The target was a cysteine methyltransferase from Flavobacteriales, possibly a single domain of the enzyme. Its binding site was a mostly helical surface on which hydrophobic side chains lay among charged and polar ones.

Target sequence: MIIPIVQTKSEIANSIKKDLILEVELNGKMKFDQILDIINQKMGICYRLLNANVEYIDGNNFGSFQLRIYATHEESQQVEFFLNKNKLLNTTVEYTCRKYS

Starting nanobody (VHH), numbered sequentially rather than by an antibody scheme: QVQLVESGGGLVQAGDSLRVSCAGSGFTSSPPGMGWFRQAPGKEREFVASILYEEFPLYADSVRGRFTISRDNAESMMYLQMNSLKPEDTAVYYCAAELDEYGLVIRERNFDYWGQGTQVTVSS

Predicted structure:
Amino acid sequence: MIIPIVQTKSEIANSIKKDLILEVELNGKMKFDQILDIINQKMGICYRLLNANVEYIDGNNFGSFQLRIYATHEESQQVEFFLNKNKLLNTTVEYTCRKYS
Amino acid sequence: QVQLVESGGGLVQAGDSLRVSCAGSGFTSSPPGMGWFRQAPGKEREFVASILYEEFPLYADSVRGRFTISRDNAESMMYLQMNSLKPEDTAVYYCAAELDEYGLVIRERNFDYWGQGTQVTVSS
Repeated sequence: MIIPIVQTKSEIANSIKKDLILEVELNGKMKFDQILDIINQKMGICYRLLNANVEYIDGNNFGSFQLRIYATHEESQQVEFFLNKNKLLNTTVEYTCRKYS
Repeated sequence: QVQLVESGGGLVQAGDSLRVSCAGSGFTSSPPGMGWFRQAPGKEREFVASILYEEFPLYADSVRGRFTISRDNAESMMYLQMNSLKPEDTAVYYCAAELDEYGLVIRERNFDYWGQGTQVTVSS
């Protein structure tokens, strides 16, 4: 019998994380807060909400919002898959920051 | 009761290929996520590959391009085709299943069911 007794949180600690901006389009099926809870609570991925224009029409959420996530390549691919499978993902932009002096 | 049973492990030489299989039983419906993890002697168990449904494979960087995960939900089977094997791939390989549709399938803590493991040994 194999039981996961203790799992270290460090298995992913050495993976390189990058910034991505996700544009999410609500389609009335999933709620704004539910999507954020899945990303943060279920997936354990930190996000920053950059912009949101969300309306409640006939009991459903419509509109769009932008998330900045800080994630490894594998984590970001799964977030994008989740959003795409639920027809929520509009665009993905890899955030590249250059220092200018 | 849910059971996962690995098979197909063995002793091979570097550069060889090997296919390991995972047979599932006792599920009321196909688990959304399944994956392979491995543990070499003296090391922590590490992610190898996972697949959501039959559609979205993910791979650890160390195996990408050499290993291919697939599953046949109708037969309750998952496979790991391992090509171009290296001595570093020597480990006990475990299959695992996750019932939470939204859990990350690269983190072993998210997997609810585990097989007993199959030994893969790659000699120089």

In the starting complex, the binder's CDR2 residues L52, Y53, F56 and L58 covered target Q77, Q78, F81 and K85. In CDR3, Y102 lay against target I38, K42 and F82, L104 reached target M43, and the backbone at G103 and V105 hydrogen-bonded to target Q78. Binder R64, D100 and R107 formed salt bridges with target E74, K42 and E75, respectively. All structures and effects on binding described here came from computation, not from experiment. Each mutant was made from, and compared with, the best design so far, termed the reference.

The CDR2 swap P57R greatly improved predicted binding and was carried forward. Neither side chain made a lasting contact with the target, but the pose shifted. Binder E55 now met target F81 and formed a salt bridge with K85, and binder F56 reached target Q78, while binder E44 and L58 left target T8 and Q77, respectively. Removing proline's backbone constraint may have let the loop settle differently.

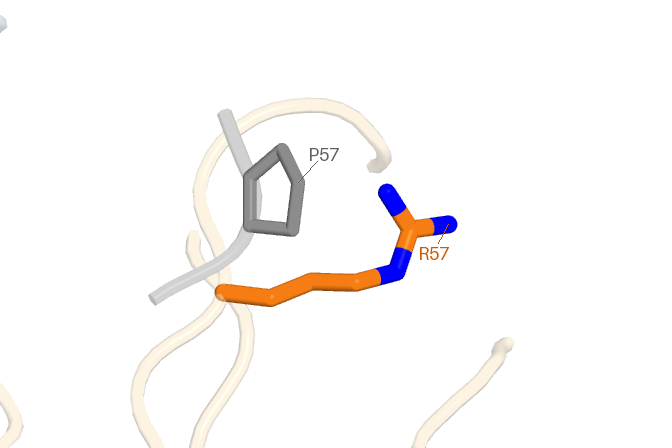
The P57R swap, with the old side chain gray and the new one orange; target residues, blue in other close-ups, are too distant to appear. Here and below, any dashes link polar atoms that lie close in one sampled model; the text follows the consensus of the predictions, so the two can differ.

A mutant combining D100E and R107T in CDR3 came out far behind in the prediction. The original residues had formed salt bridges with target K42 and E75, and the mutant could not be placed reliably. Threonine lacks arginine's charge and reach, and glutamate extends aspartate by one carbon, but their effects could not be separated.

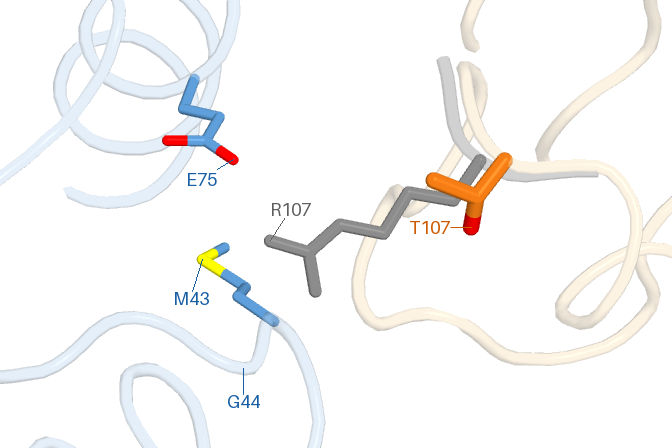
R107T, superposed on the reference pose, with target M43, G44 and E75.

With L58R in CDR2, predicted affinity was much lower. The leucine had rested against target E74. Although arginine could in principle pair with that carboxylate, no dependable binding mode emerged to show what it did.

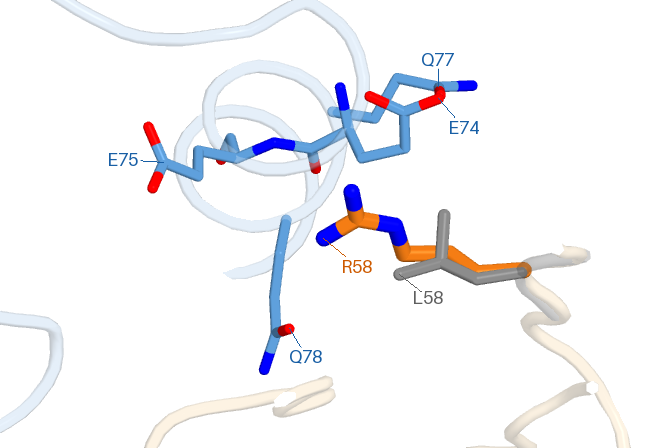
L58R, overlaid on the reference pose, beside target E74, E75, Q77 and Q78.

The CDR3 mutant G103D was predicted to bind far worse. The glycine backbone had hydrogen-bonded to target Q78, whereas the mutant's position on the target was uncertain. A carboxylate here may have been costly to strip of water, even with target K42 nearby.

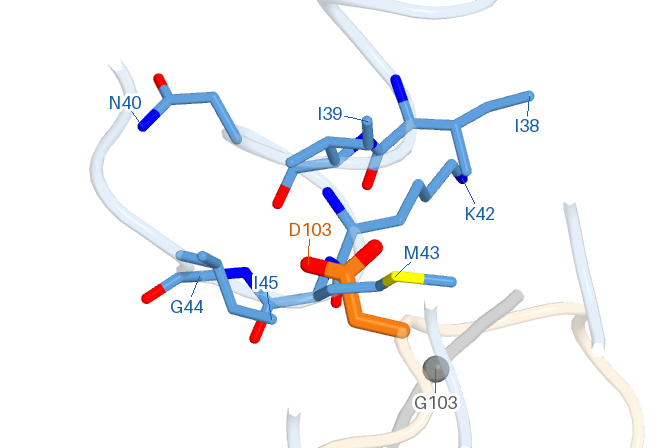
G103D, placed in the reference pose, with target residues including I38, K42, M43 and I45.

Swapping the next residue, L104H, sharply reduced predicted binding. Leucine had nestled among target M43, I45, E75 and Q78, and histidine gave no well-defined complex. A flat, polar ring probably suited this partly hydrophobic niche poorly.

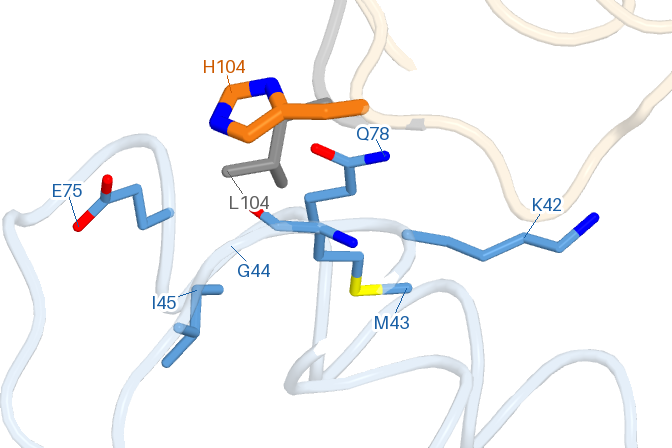
L104H among target residues including M43, I45, E75 and Q78.

Predicted affinity decreased steeply with V105L in CDR3. Both residues touched target Q78 and hydrogen-bonded to it through the backbone. Elsewhere, binder Y53 lost target F81, while binder L58 and I106 gained target Q77 and E75, respectively. The extra bulk may have disturbed the loops, although these small changes did not clearly explain so large a loss.

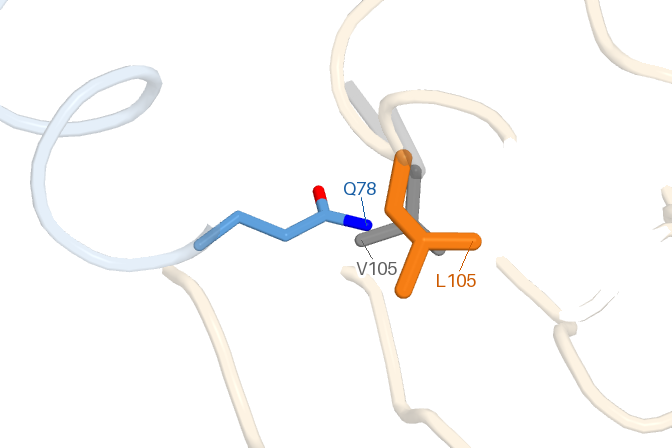
V105L next to target Q78.

The CDR3 swap G103L came out ahead in the prediction and joined P57R in the reference. Leucine preserved the backbone hydrogen bond to target Q78 and added a contact with target K42, although binder L104 lost touch with target I45. Lysine has a long hydrocarbon stem, and nonpolar packing against it could explain why leucine helped where aspartate had not.

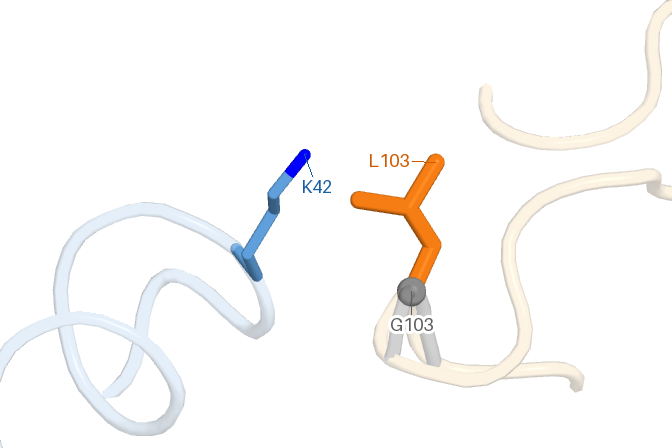
G103L alongside target K42.

Together, the CDR3 swaps D100Y and L104Y left predicted affinity far lower. They removed the aspartate paired with target K42 and the leucine seated against target M43, E75 and Q78, and no trustworthy pose was found. Lost charge pairing, crowding by the rings, or both could have been responsible.

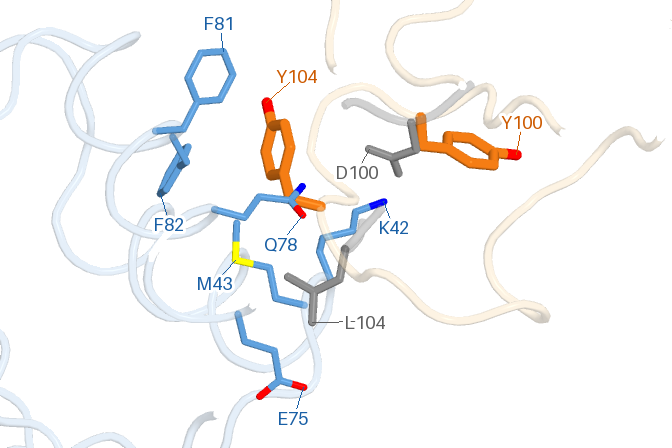
D100Y and L104Y, superposed on the reference pose, with target K42, M43, E75, Q78, F81 and F82.

On the reference containing L103, L58R was predicted to bind much worse. Where leucine had simply touched target E74, arginine formed a salt bridge with it and both contacted and hydrogen-bonded to target Q77. Binder D61 also no longer lay near the like charge of target E74. These apparently favorable changes did not account for the result.

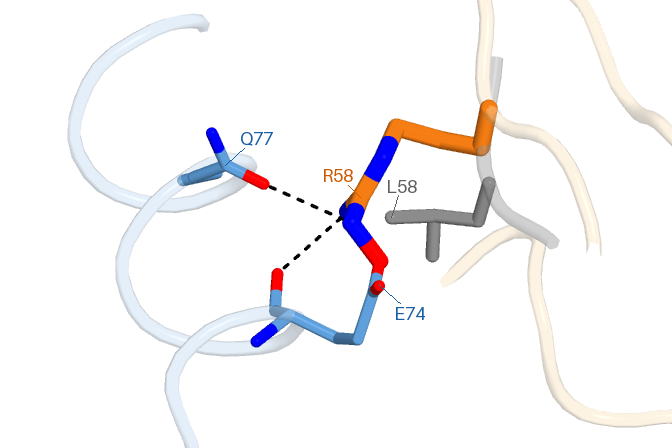
L58R with target E74 and Q77.

The CDR3 swap L104V greatly decreased predicted affinity. Valine kept the contact with target M43 but lost those with E75 and Q78, and binder I106 parted from target E74. Hydrophobicity alone therefore seemed insufficient, with leucine's length and shape also needed to span the niche.

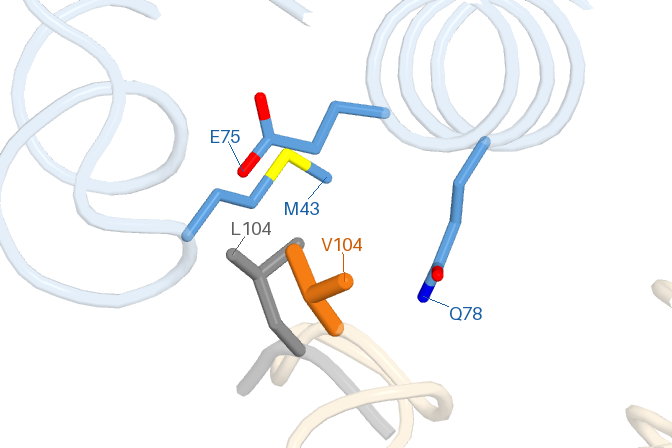
L104V facing target M43, E75 and Q78.

At the same position, L104R came out far behind in the prediction. Leucine's contacts with target M43, E75 and Q78 gave way to an unresolved binding mode. Despite the nearby glutamate, a long, charged side chain appeared to be a poor substitute for compact nonpolar packing.

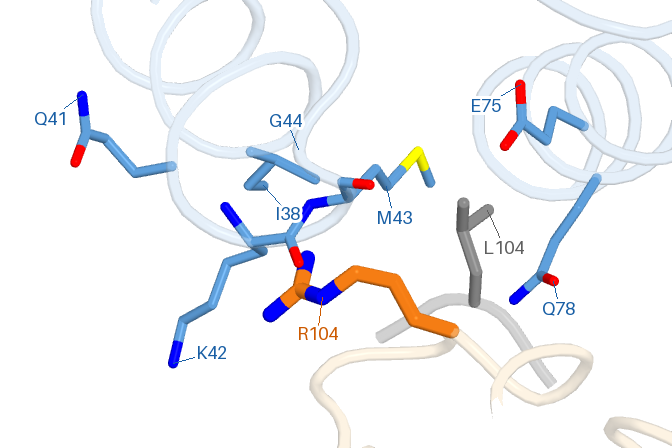
L104R, overlaid on the reference pose, with target residues including K42, M43, E75 and Q78.

Pairing Y53F in CDR2 with R107Y in CDR3 increased predicted affinity, and both swaps entered the reference. F53 lay against target F81 and K85 as tyrosine had, so those contacts did not require the hydroxyl. At binder position 107, the salt bridge to target E75 was replaced by a hydrogen bond and packing with the same residue. That was the more visible change, but neither swap was tested alone, so the gain belonged to the pair.

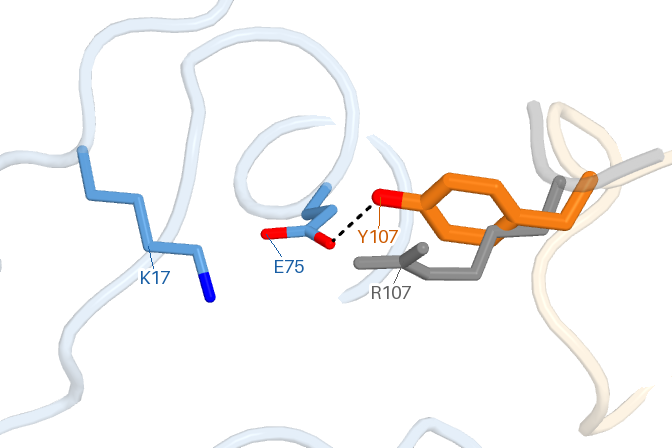
R107Y with target K17 and E75.

Predicted binding was greatly reduced by L58K in CDR2. In this reference the leucine touched both target E74 and Q77, while the lysine mutant had no reliable placement. A flexible, charged chain may have been unable to reproduce leucine's fit.

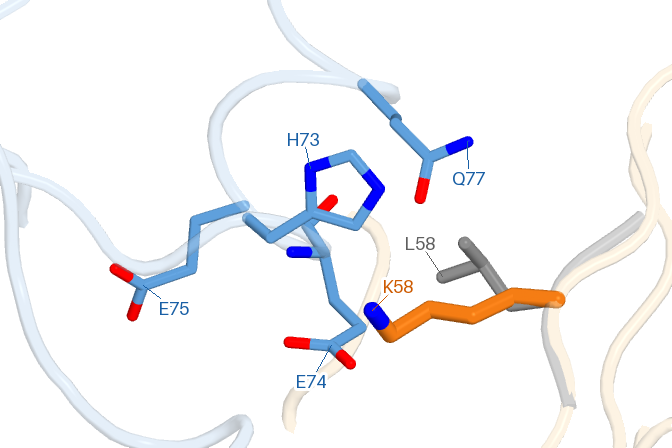
L58K, placed in the reference pose, near target H73, E74, E75 and Q77.

When L58R was made alongside F53 and Y107, predicted affinity was again much lower. Arginine exchanged leucine's packing for a salt bridge to target E74 and a hydrogen bond to target Q77, and binder D61 was no longer close to that glutamate. The new polar bonds may not have repaid the cost of desolvating and immobilizing the arginine.

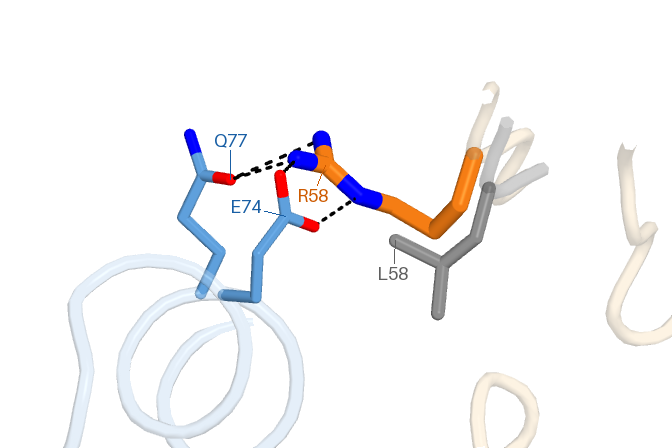
L58R beside target E74 and Q77.

The CDR3 mutant L99R was predicted to bind far worse. L99 had made no persistent contact with the target, yet the mutant could not be positioned with confidence. The contacts offered no explanation, though the leucine may have supported the shape of the loop.

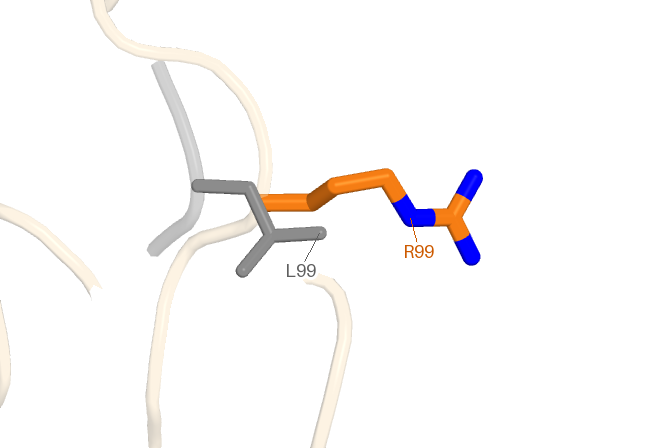
L99R, superposed on the reference pose, with no target residue near enough to be drawn.

With E54K in CDR2, predicted binding was essentially unchanged, and the swap was not kept. Neither residue engaged the target steadily. The neighboring binder residue E55 lost its salt bridge to target K85, which suggested that this bridge was dispensable or that its loss was offset.

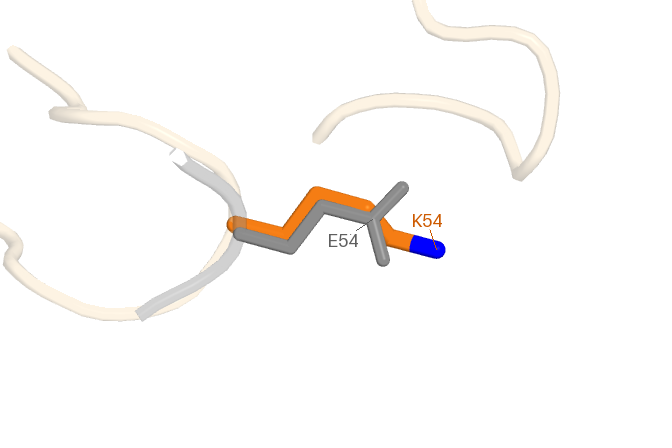
E54K, with no target residue within drawing distance.

Combining E54K with L58R produced a mutant that came out behind in the prediction. K54 still had no steady partner, while R58 kept leucine's contact with target Q77, hydrogen-bonded to it and formed a salt bridge with target E74. Binder V105 gained packing against target Q78, and binder E55 lost its bridge to target K85. The penalty was smaller than for L58R alone, so E54K may have softened it.

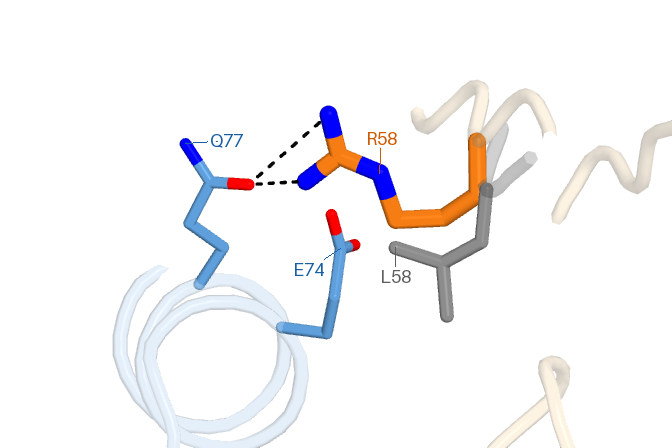
The L58R swap of the double mutant, with target E74 and Q77.

Predicted affinity decreased sharply when F56H in CDR2 was paired with Y102K in CDR3. F56 had covered target Q77, Q78 and F81, and Y102 had lain against target I38, K42 and F82. No convincing complex remained. Both swaps put more polar groups at aromatic contacts, and lysine might also have been repelled by target K42, but their shares of the loss were unknown.

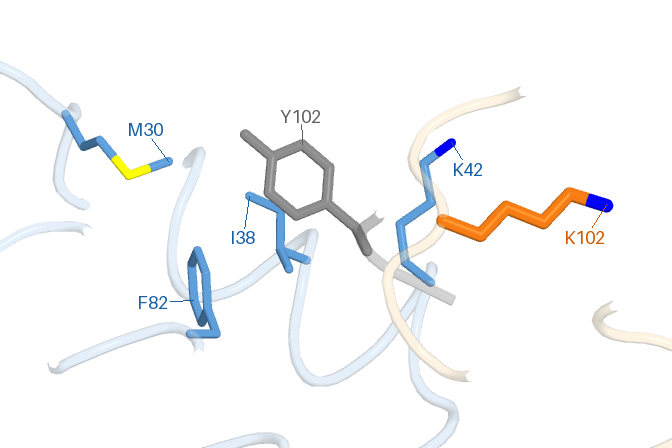
Y102K, overlaid on the reference pose, with target M30, I38, K42 and F82.

The CDR3 swap V105H strongly reduced predicted binding. Valine had hydrogen-bonded through its backbone to target Q78, and the mutant's binding mode was uncertain. As with leucine here, a larger side chain without valine's β-branch may have unsettled the loop.

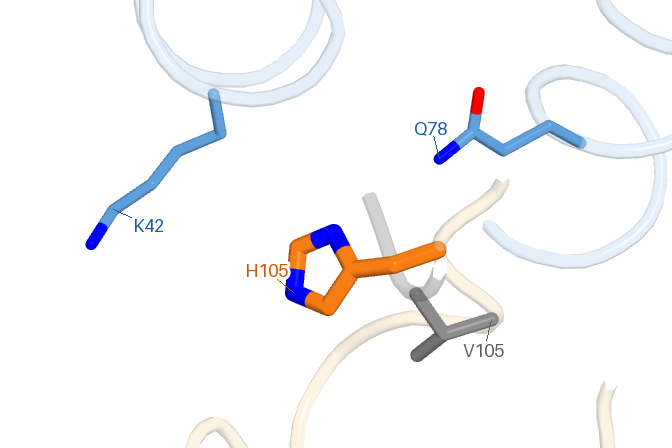
V105H near target K42 and Q78.

The best design overall carried Y53F, P57R, G103L and R107Y. It was predicted to bind far better than the starting nanobody, and its interface was modelled with confidence.

Final sequence: QVQLVESGGGLVQAGDSLRVSCAGSGFTSSPPGMGWFRQAPGKEREFVASILFEEFRLYADSVRGRFTISRDNAESMMYLQMNSLKPEDTAVYYCAAELDEYLLVIYERNFDYWGQGTQVTVSS

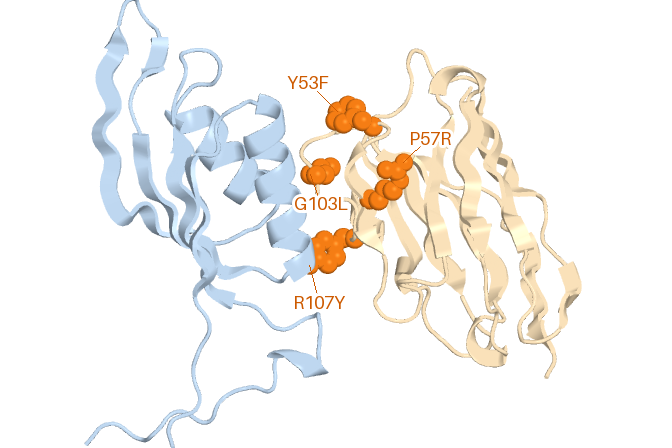
The whole final complex, with the target pale blue, the binder pale orange and the side chains that differ from the start as orange spheres.

Taken together, the predictions favored a binder that laid nonpolar and aromatic side chains along the target's helices, including against charged residues. In CDR2, L52, F53 and F56 gathered around target F81, and L58 rested on target E74 and Q77. Arginine was preferred to proline at binder position 57, apparently through an indirect effect. In CDR3, the favored arrangement had Y102 against target I38, K42 and F82, a leucine at 103 against target K42, and another at 104 among target M43, I45, E75 and Q78. Valine was the best residue tried at 105. Polar contacts completed the interface: the backbone at binder positions 103 and 105 hydrogen-bonded to target Q78, binder R64 and D100 paired with target E74 and K42, and binder Y107, favored together with F53, hydrogen-bonded to target E75.

The predictions argued against a positive residue at binder position 58, arginine at 99, aspartate at 103, shorter, polar or charged replacements at 104, and larger ones at 105. They also disfavored the paired swaps that altered D100 or replaced F56 and Y102. Above all, a nearby opposite charge on this target was a poor reason to give up a well-fitted leucine, since predicted affinity fell even when the salt bridge formed.